Changes to a nanobody against a Pandoraea oxalativorans thioesterase domain-containing protein

An arginine on a beta strand was the most distinctive residue of this site on the thioesterase domain-containing protein from Pandoraea oxalativorans. It shared the surface with hydrophobic strand residues and a loop carrying both positive and negative charges.

The target sequence was: MAIVFAFTYKGFRMLCTALPETGGGFRATAQISSLTPGVSHDDRVITVHGGVYVKGPAAIEGAASLARMWVDAHPTK

The starting nanobody was: QVQLVESGGGLVQAGGSLRLSCAASGSIPRILEMGWYRQAPGKQREVVATSLITGVTEYADSVKGRFTISRDNDKNTVDLQMNNLKPEDTADYYCRAVIQLSVSDKRAYWGQGTQVTVSS

Here is the predicted structure of the unmutated complex.
């Protein structure tokens, strides 16, 4: 089953997912969205893609690291 | 278009209880996360409680043991039972949902907010 972990970082909400792959391992992804409401009713969610990891917790840590890096590179959105 | 409809806010004395409710309306394919956030004057909006699509729940440390989130995937609702309320719980409370609209399109939605005021 997929493993999920969510947290808040510098005004963004992160949902990290470790998804089992056919053939073994866990694919790391993170969904990133702003906690600052936009003028419209929808805020787009950015997906960052990591690699495949042997263990689910490692995939979560990888996804979280990539998500924090993305946020640090986009500081005003 | 997805709309989140909130209810249940109000004025309550410290030690009291309130129940907030939020329903997502429209044709809703898949809700990845649904939960409650709050914002007190002069502070940043913070997570209070969330329910993830896997059934995992998360609570802010300040509300653990006092607040309970419940999610009904059939009705696309999320409720927040708030017990033993304290003045520091005073804030605007916002429902938020992260929804997968299509394979490549995910969006976050906010409700209009409901005020909770806890008096001494």
């Amino acid at each position: 089953m997929a493993i999920v972990f969510a947290f808040t970082y510098k005004g963004f909400r992160m949902l990290c997912t470790a998804l089992p792959e056919t053939g073994g391992g866990f694919r790391a992804t993170a969904q990133i969205s702003s906690l600052t409401p936009g003028v419209s009713h929808d805020d787009r969610v950015i997906t960052v893609h990591g690699g495949v990891y042997v263990k689910g917790p490692a995939a979560i840590e990888g996804a979280a690291s990539l998500a924090r890096m993305w946020v640090d590179a986009h500081p005003t959105k | 278009q997805v709309q989140l409809v909130e209810s249940g806010g109000g004025l309550v004395q410290a030690g009291g209880s309130l129940r907030l409710s939020c329903a997502a309306s429209g044709s809703i394919p898949r809700i990845l996360e649904m939960g409650w956030y709050r914002q007190a004057p002069g502070k940043q909006r913070e997570v209070v409680a969330t329910s993830l699509i896997t059934g995992v729940t998360e609570y802010a440390d300040s509300v653990k043991g006092r607040f309970t989130i419940s999610r009904d995937n059939d009705k696309n609702t999320v409720d927040l039972q708030m017990n033993n309320l304290k003045p520091e719980d005073t804030a605007d409370y916002y429902c938020r949902a992260v929804i997968q609209l299509s394979v490549s399109d995910k969006r976050a939605y906010w409700g209009q907010g409901t005020q909770v005021t806890v008096s001494s």

All structures here, and every gain, loss or unchanged result, were computed rather than measured. Numbering runs sequentially along each chain and follows no antibody scheme.

At the start, that arginine, target Arg13, formed salt bridges with binder Glu33 and Glu58 and hydrogen bonds with binder Tyr37 and Thr50. The binder's CDR2 loop covered target Val4, Ala6 and Leu15, while CDR3 paired its backbone with target Asp43 and Val45. The framework rested against target Leu35 and Pro37. This design was the current lead as the trials began.

In the first trial, methionine in place of Leu32 in CDR1 was predicted to impair binding. The leucine had rested on target Leu15, and the variant could not be placed reliably. A branched side chain may have fitted there better than a flexible one.

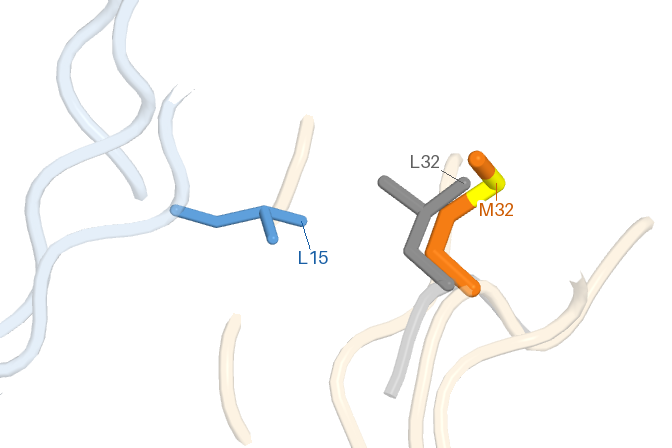
Methionine (orange) in place of Leu32 (gray) is laid onto the earlier pose, beside target Leu15 (blue). These views use one predicted model apiece and draw its polar contacts as dashes; the text counts only contacts that most of the models share.

Leucine in place of Arg107 in CDR3 was predicted to impair binding severely. The arginine had sat near target Arg44, so removing it might have relieved repulsion, yet no dependable pose emerged. That starting contact did not explain the loss.

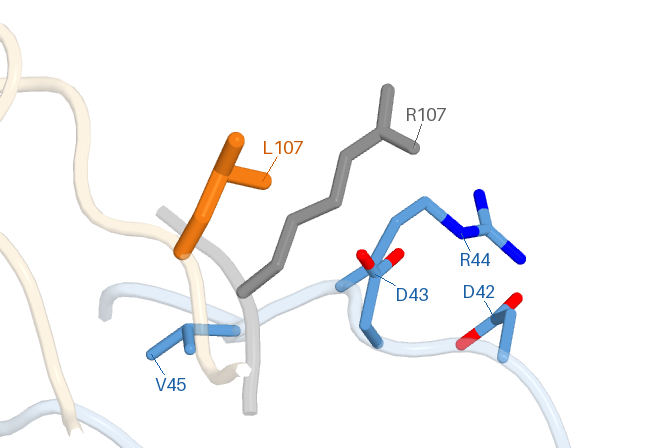
Leucine in place of Arg107 is shown with target Asp42, Asp43, Arg44 and Val45.

Asparagine in place of Arg96 in CDR3 was predicted to impair binding. The arginine had hydrogen-bonded to target Ser33 and the backbone of Ser34 while lying against Leu35. The variant's placement was uncertain, but asparagine was probably too short to span those partners.

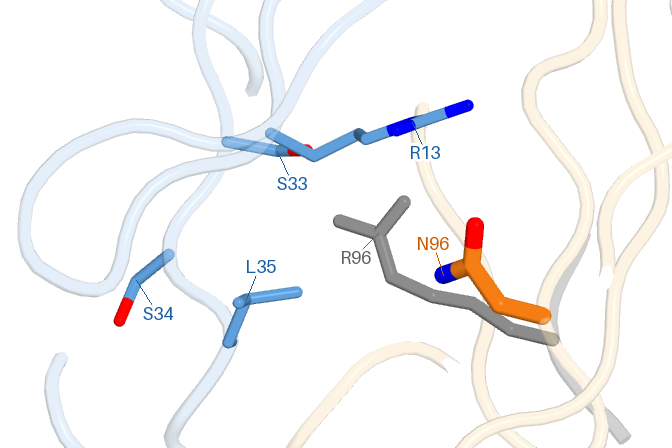
Asparagine in place of Arg96 is shown with target Arg13, Ser33, Ser34 and Leu35.

Together, tyrosine in place of Thr54 in CDR2 and leucine in place of Lys106 in CDR3 were predicted to improve binding greatly. Threonine had reached only target Val4, whereas tyrosine covered Ala2, Val4 and Leu19, and neighbouring binder Ile53 also gained contact with Val4. Leucine kept the lysine's contacts with target Gln31 and Val45, including the backbone hydrogen bond. Both changes plausibly buried more nonpolar surface, though neither was tested alone. This variant became the current lead.

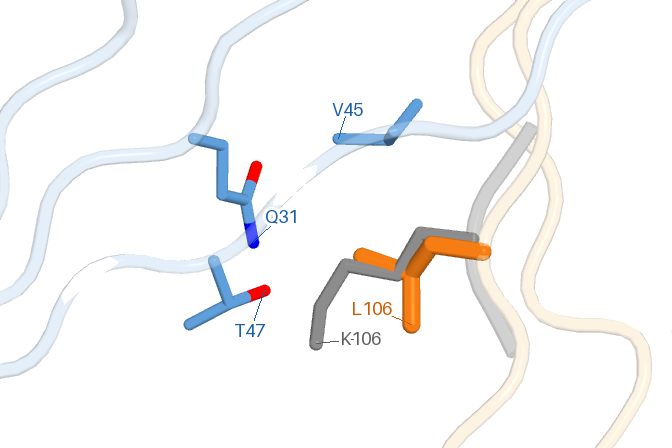
Leucine in place of Lys106 is shown with target Gln31, Val45 and Thr47.

Glutamate in place of Ala108 in CDR3 was predicted to impair binding sharply. Alanine had shared a backbone hydrogen bond with target Asp43, and the variant had no convincing placement. A larger, acidic side chain may have crowded that pairing or repelled the aspartate.

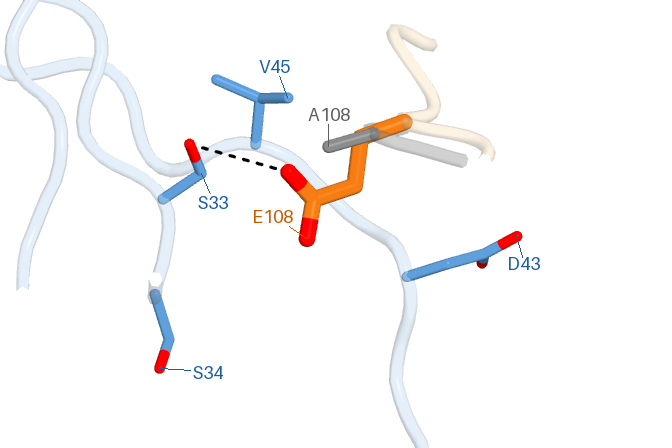
Glutamate in place of Ala108 is shown with target Ser33, Ser34, Asp43 and Val45.

The next trial, isoleucine in place of Val56 in CDR2, was predicted to impair binding. Both residues touched target Val4, so the extra carbon found no new partner. Elsewhere, binder Arg96 lost the contact it had made with target Arg13 in the current lead, perhaps reflecting a small rearrangement.

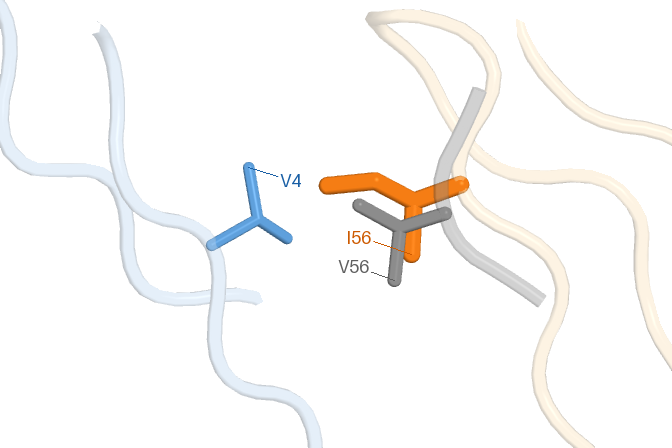
Isoleucine in place of Val56 is shown with target Val4.

Threonine in place of Tyr54, combined with isoleucine in place of Leu106, was predicted to impair binding. Isoleucine preserved the leucine's contacts, but threonine gave up target Ala2 and Leu19. Binder Leu52, Ile53 and Arg107 also lost their packing against target Leu15, Val4 and Arg44, respectively. The contacts suggested that the missing ring mattered, although a cost from isoleucine could not be excluded.

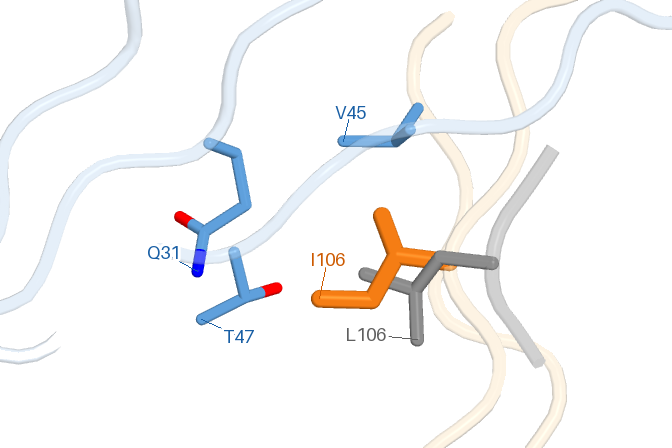
Isoleucine in place of Leu106 is shown with target Gln31, Val45 and Thr47.

Valine in place of both Tyr54 and Arg96 was predicted to impair binding greatly. The tyrosine had covered the target's hydrophobic patch, and the arginine had reached target Arg13 and Ser33. Shortening both may have removed support at separate points, but without a trustworthy pose or single changes the blame could not be divided.

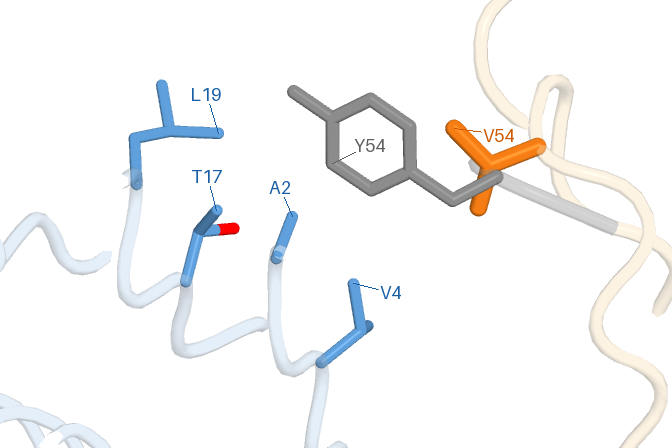
Valine in place of Tyr54 is laid onto the earlier pose, with target Ala2, Val4, Thr17 and Leu19.

In CDR2, tyrosine in place of Ile53 was predicted to impair binding. The ring kept target Leu15 but exchanged Val4 for Gln31, to which it made a hydrogen bond. Binder Arg96 stopped packing against target Arg13, and their positive charges now lay close together. The new bond apparently did not repay those costs.

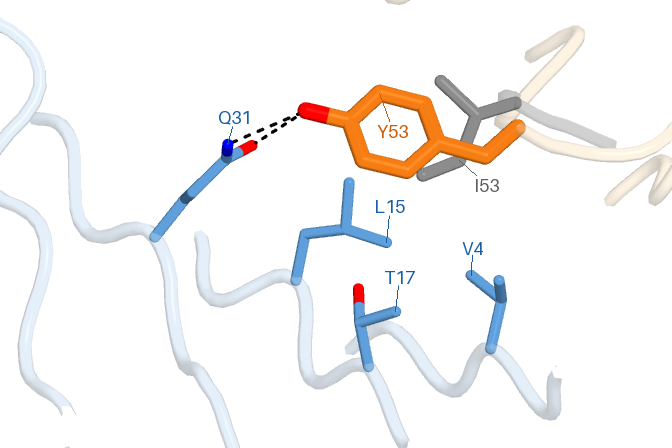
Tyrosine in place of Ile53 is shown with target Val4, Leu15, Thr17 and Gln31.

A trial pairing histidine in place of Tyr54 with leucine in place of Arg96 was predicted to impair binding severely. Histidine held no consistent contact, and leucine touched target Arg13 but could not hydrogen-bond to Ser33. The nanobody shifted, gaining framework contacts while losing CDR2 contacts with target Val4 and Leu15 and the salt bridge from binder Glu58 to Arg13. The added framework packing seemed a poor substitute.

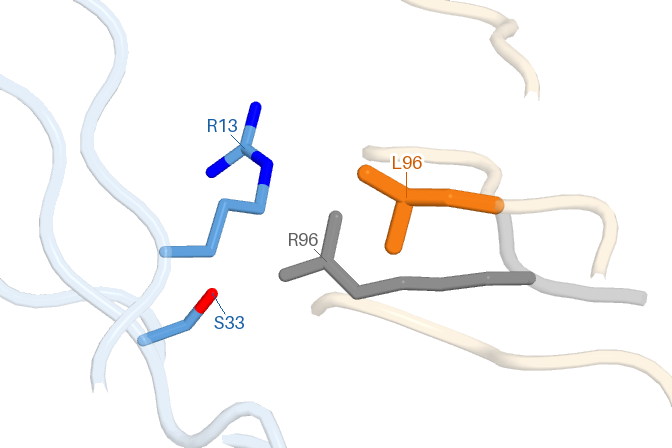
Leucine in place of Arg96 is shown with target Arg13 and Ser33.

Methionine in place of Leu52 in CDR2 was predicted to leave binding about the same. It kept target Ala6 and Leu15 and added Val4, but the cost of ordering a more flexible chain may have offset that reach. The current lead retained leucine.

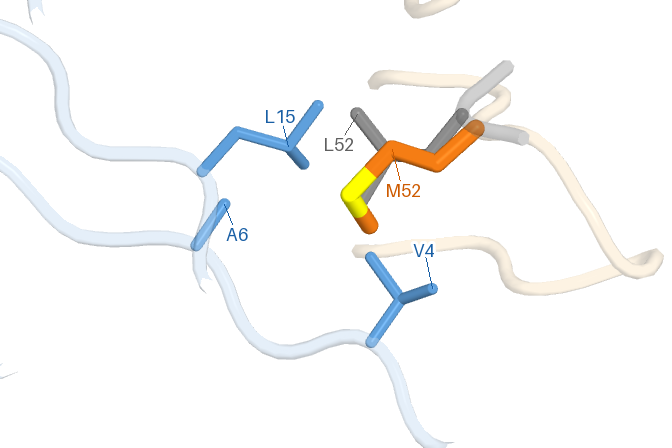
Methionine in place of Leu52 is shown with target Val4, Ala6 and Leu15.

Leucine in place of Ile53, with alanine in place of Arg107, was predicted to impair binding heavily. Leucine held target Leu15 but lost Val4. In the current lead, Arg107 had formed a salt bridge with target Asp42 and lain against Arg44, whereas alanine only grazed that loop. Either loss could have contributed.

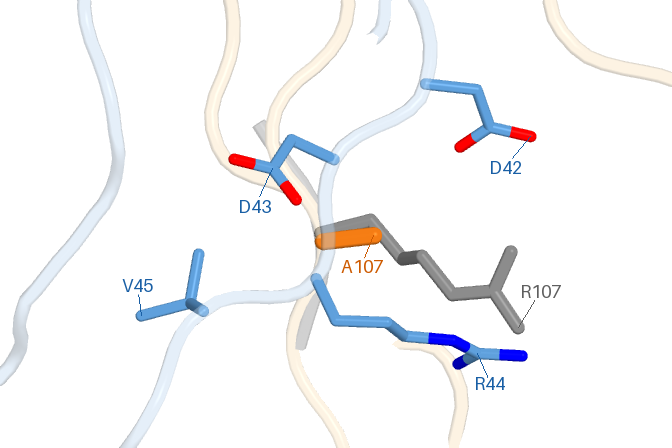
Alanine in place of Arg107 is shown with target Asp42, Asp43, Arg44 and Val45.

Tyrosine in place of Arg96, alongside isoleucine in place of Leu106, was predicted to impair binding. Tyrosine still touched target Arg13 and hydrogen-bonded to Ser33, and isoleucine still met target Gln31 and Val45. Binder Tyr37 and Tyr54 even gained packing, so the contacts left this result unexplained.

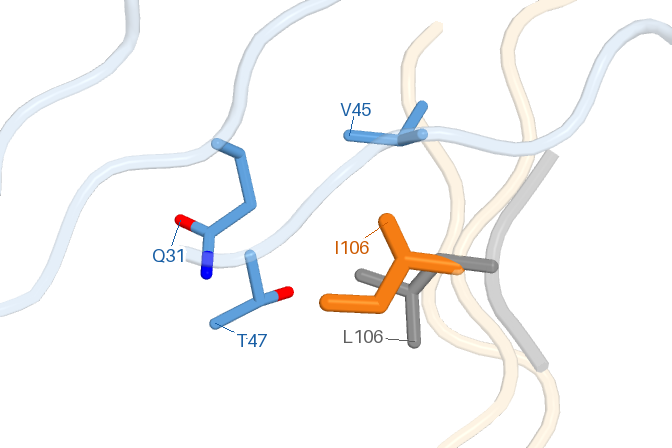
Isoleucine in place of Leu106 is shown beside target Gln31, Val45 and Thr47.

In CDR3, arginine in place of Tyr109 was predicted to improve binding. The tyrosine had leaned on target Asp42, whereas arginine formed a salt bridge with target Asp43, as binder Arg107 now did too. Matching that acidic stretch with positive charge apparently outweighed the loss of packing between binder Arg96 and target Arg13. The change was carried into the current lead.

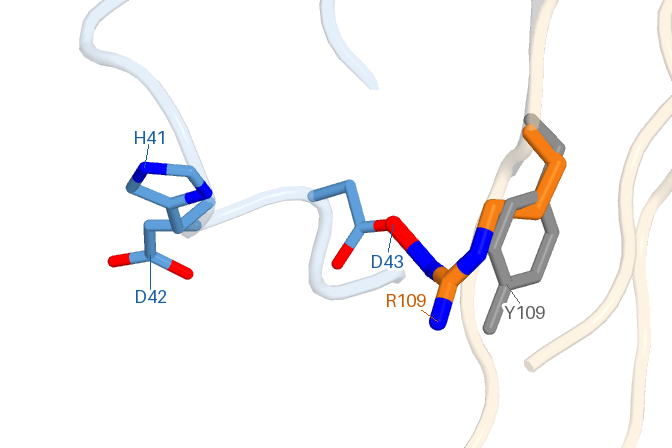
Arginine in place of Tyr109 is shown with target His41, Asp42 and Asp43.

Lysine in place of Leu52 was predicted to impair binding. It kept target Leu15 and reached Ala6, but brought a positive charge near Arg13. Binder Tyr37 lost its hydrogen bond to that arginine, and binder Ile53 lost target Val4 and Leu15, suggesting that the charge unsettled its surroundings.

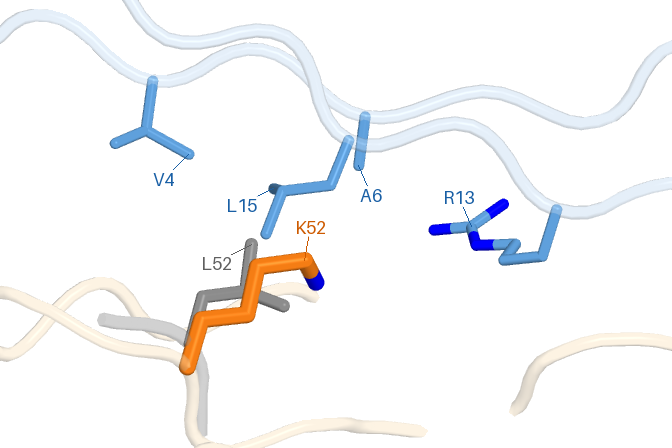
Lysine in place of Leu52 is shown with target Val4, Ala6, Arg13 and Leu15.

Glutamine in place of Thr50 in CDR2 was predicted to impair binding. Threonine by then only brushed target Arg13, and glutamine did no more. The hydrogen bond from binder Tyr37 to Arg13 disappeared, possibly because the longer side chain disturbed their alignment.

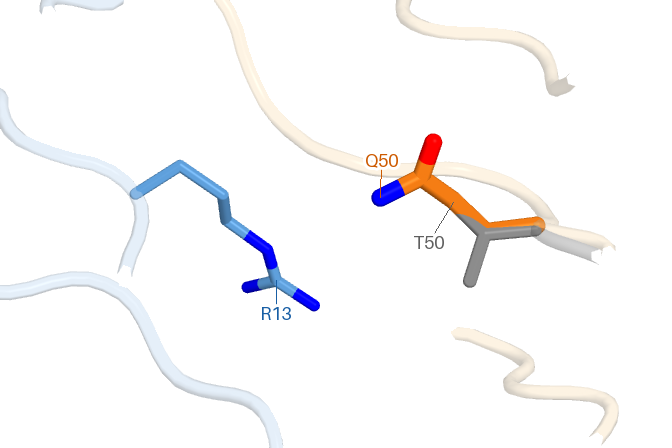
Glutamine in place of Thr50 is shown with target Arg13.

Isoleucine in place of Val98 in CDR3 was predicted to improve binding. Valine had scarcely reached target Val45, whereas isoleucine settled against it, probably filling a small hydrophobic gap. Binder Arg96 also regained its hydrogen bond to the backbone of target Ser34. This variant became the current lead.

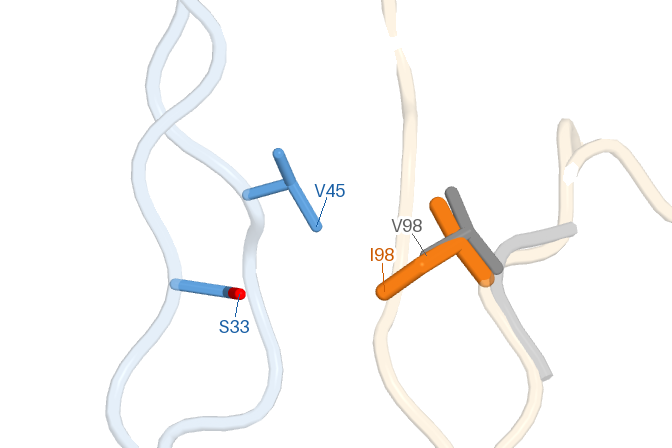
Isoleucine in place of Val98 is shown with target Ser33 and Val45.

Aspartate in place of Leu52 was predicted to impair binding drastically. Leucine had rested on target Leu15, and the variant found no reliable pose. A short carboxylate would likely pay dearly for shedding water against this nonpolar surface, even with target Arg13 nearby.

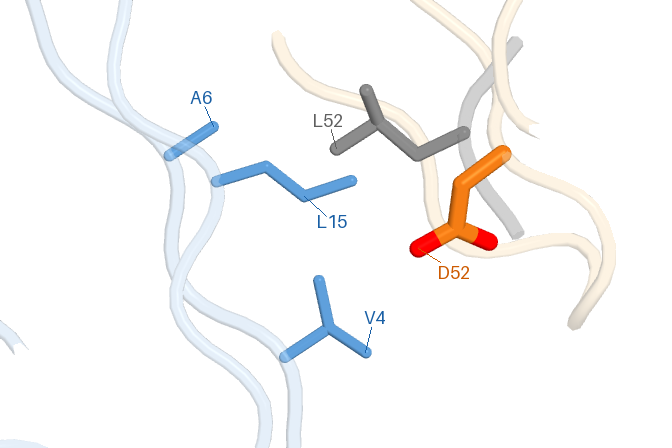
Aspartate in place of Leu52 is shown with target Val4, Ala6 and Leu15.

Methionine in place of Leu52, now in a binder carrying Ile98 and Arg109, was predicted to impair binding. It reached target Val4 and Ala6 but lost Leu15. The earlier, neutral methionine had kept Leu15, which may account for the difference.

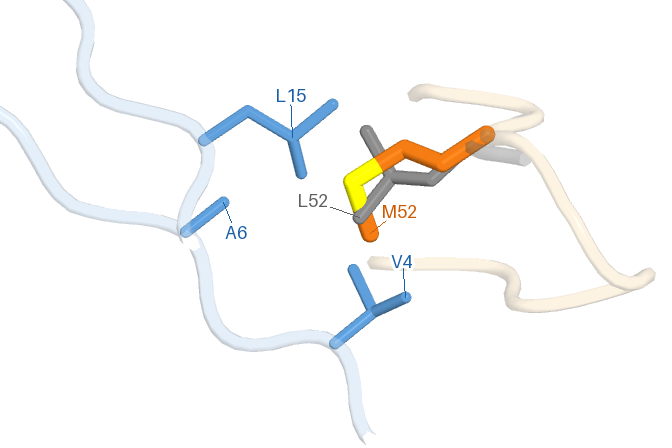
Methionine in place of Leu52 is shown beside target Val4, Ala6 and Leu15.

The best design overall carried tyrosine in place of Thr54, isoleucine in place of Val98, leucine in place of Lys106 and arginine in place of Tyr109. Together these were predicted to improve binding greatly over the start, and the interface was modelled with confidence.

Its sequence was: QVQLVESGGGLVQAGGSLRLSCAASGSIPRILEMGWYRQAPGKQREVVATSLIYGVTEYADSVKGRFTISRDNDKNTVDLQMNNLKPEDTADYYCRAIIQLSVSDLRARWGQGTQVTVSS

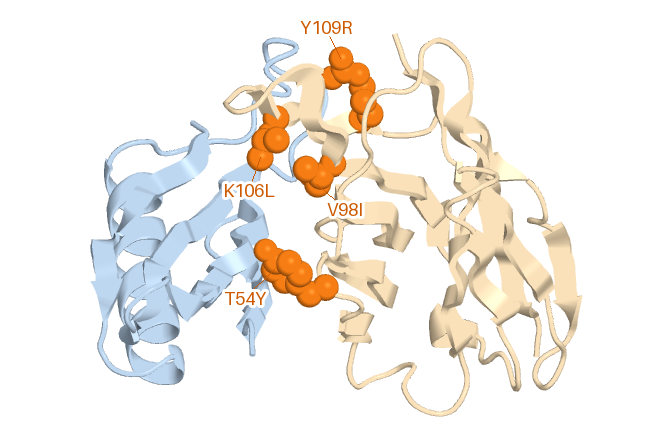
The final complex is shown with the target pale blue, the binder pale orange and the changed side chains as orange spheres.

The predictions favored a binder that covered the target's hydrophobic strands with CDR2: leucine at 52 on Leu15, isoleucine at 53 on Val4 and Leu15, and tyrosine at 54 across Ala2, Val4 and Leu19. In CDR3 they favored isoleucine at 98 and leucine at 106 around target Val45, although the gain from Tyr54 and Leu106 was seen only jointly. Binder positions 106 and 108 supplied the backbone pairing, and arginines at 107 and 109 matched target Asp43. Binder Arg96 reached target Ser33 and Ser34, binder Glu58 paired with target Arg13, and the framework covered target Leu35 and Pro37.

The predictions argued against either charge at binder position 52, glutamate at 108, and shorter, uncharged replacements for Arg96 or Arg107. They also disfavored methionine at 32 and the larger residues tried at 50, 53 and 56. Extra contacts alone were a poor guide: the favored changes added hydrophobic fit or complementary charge while preserving the CDR2 packing and the CDR3 backbone pairing.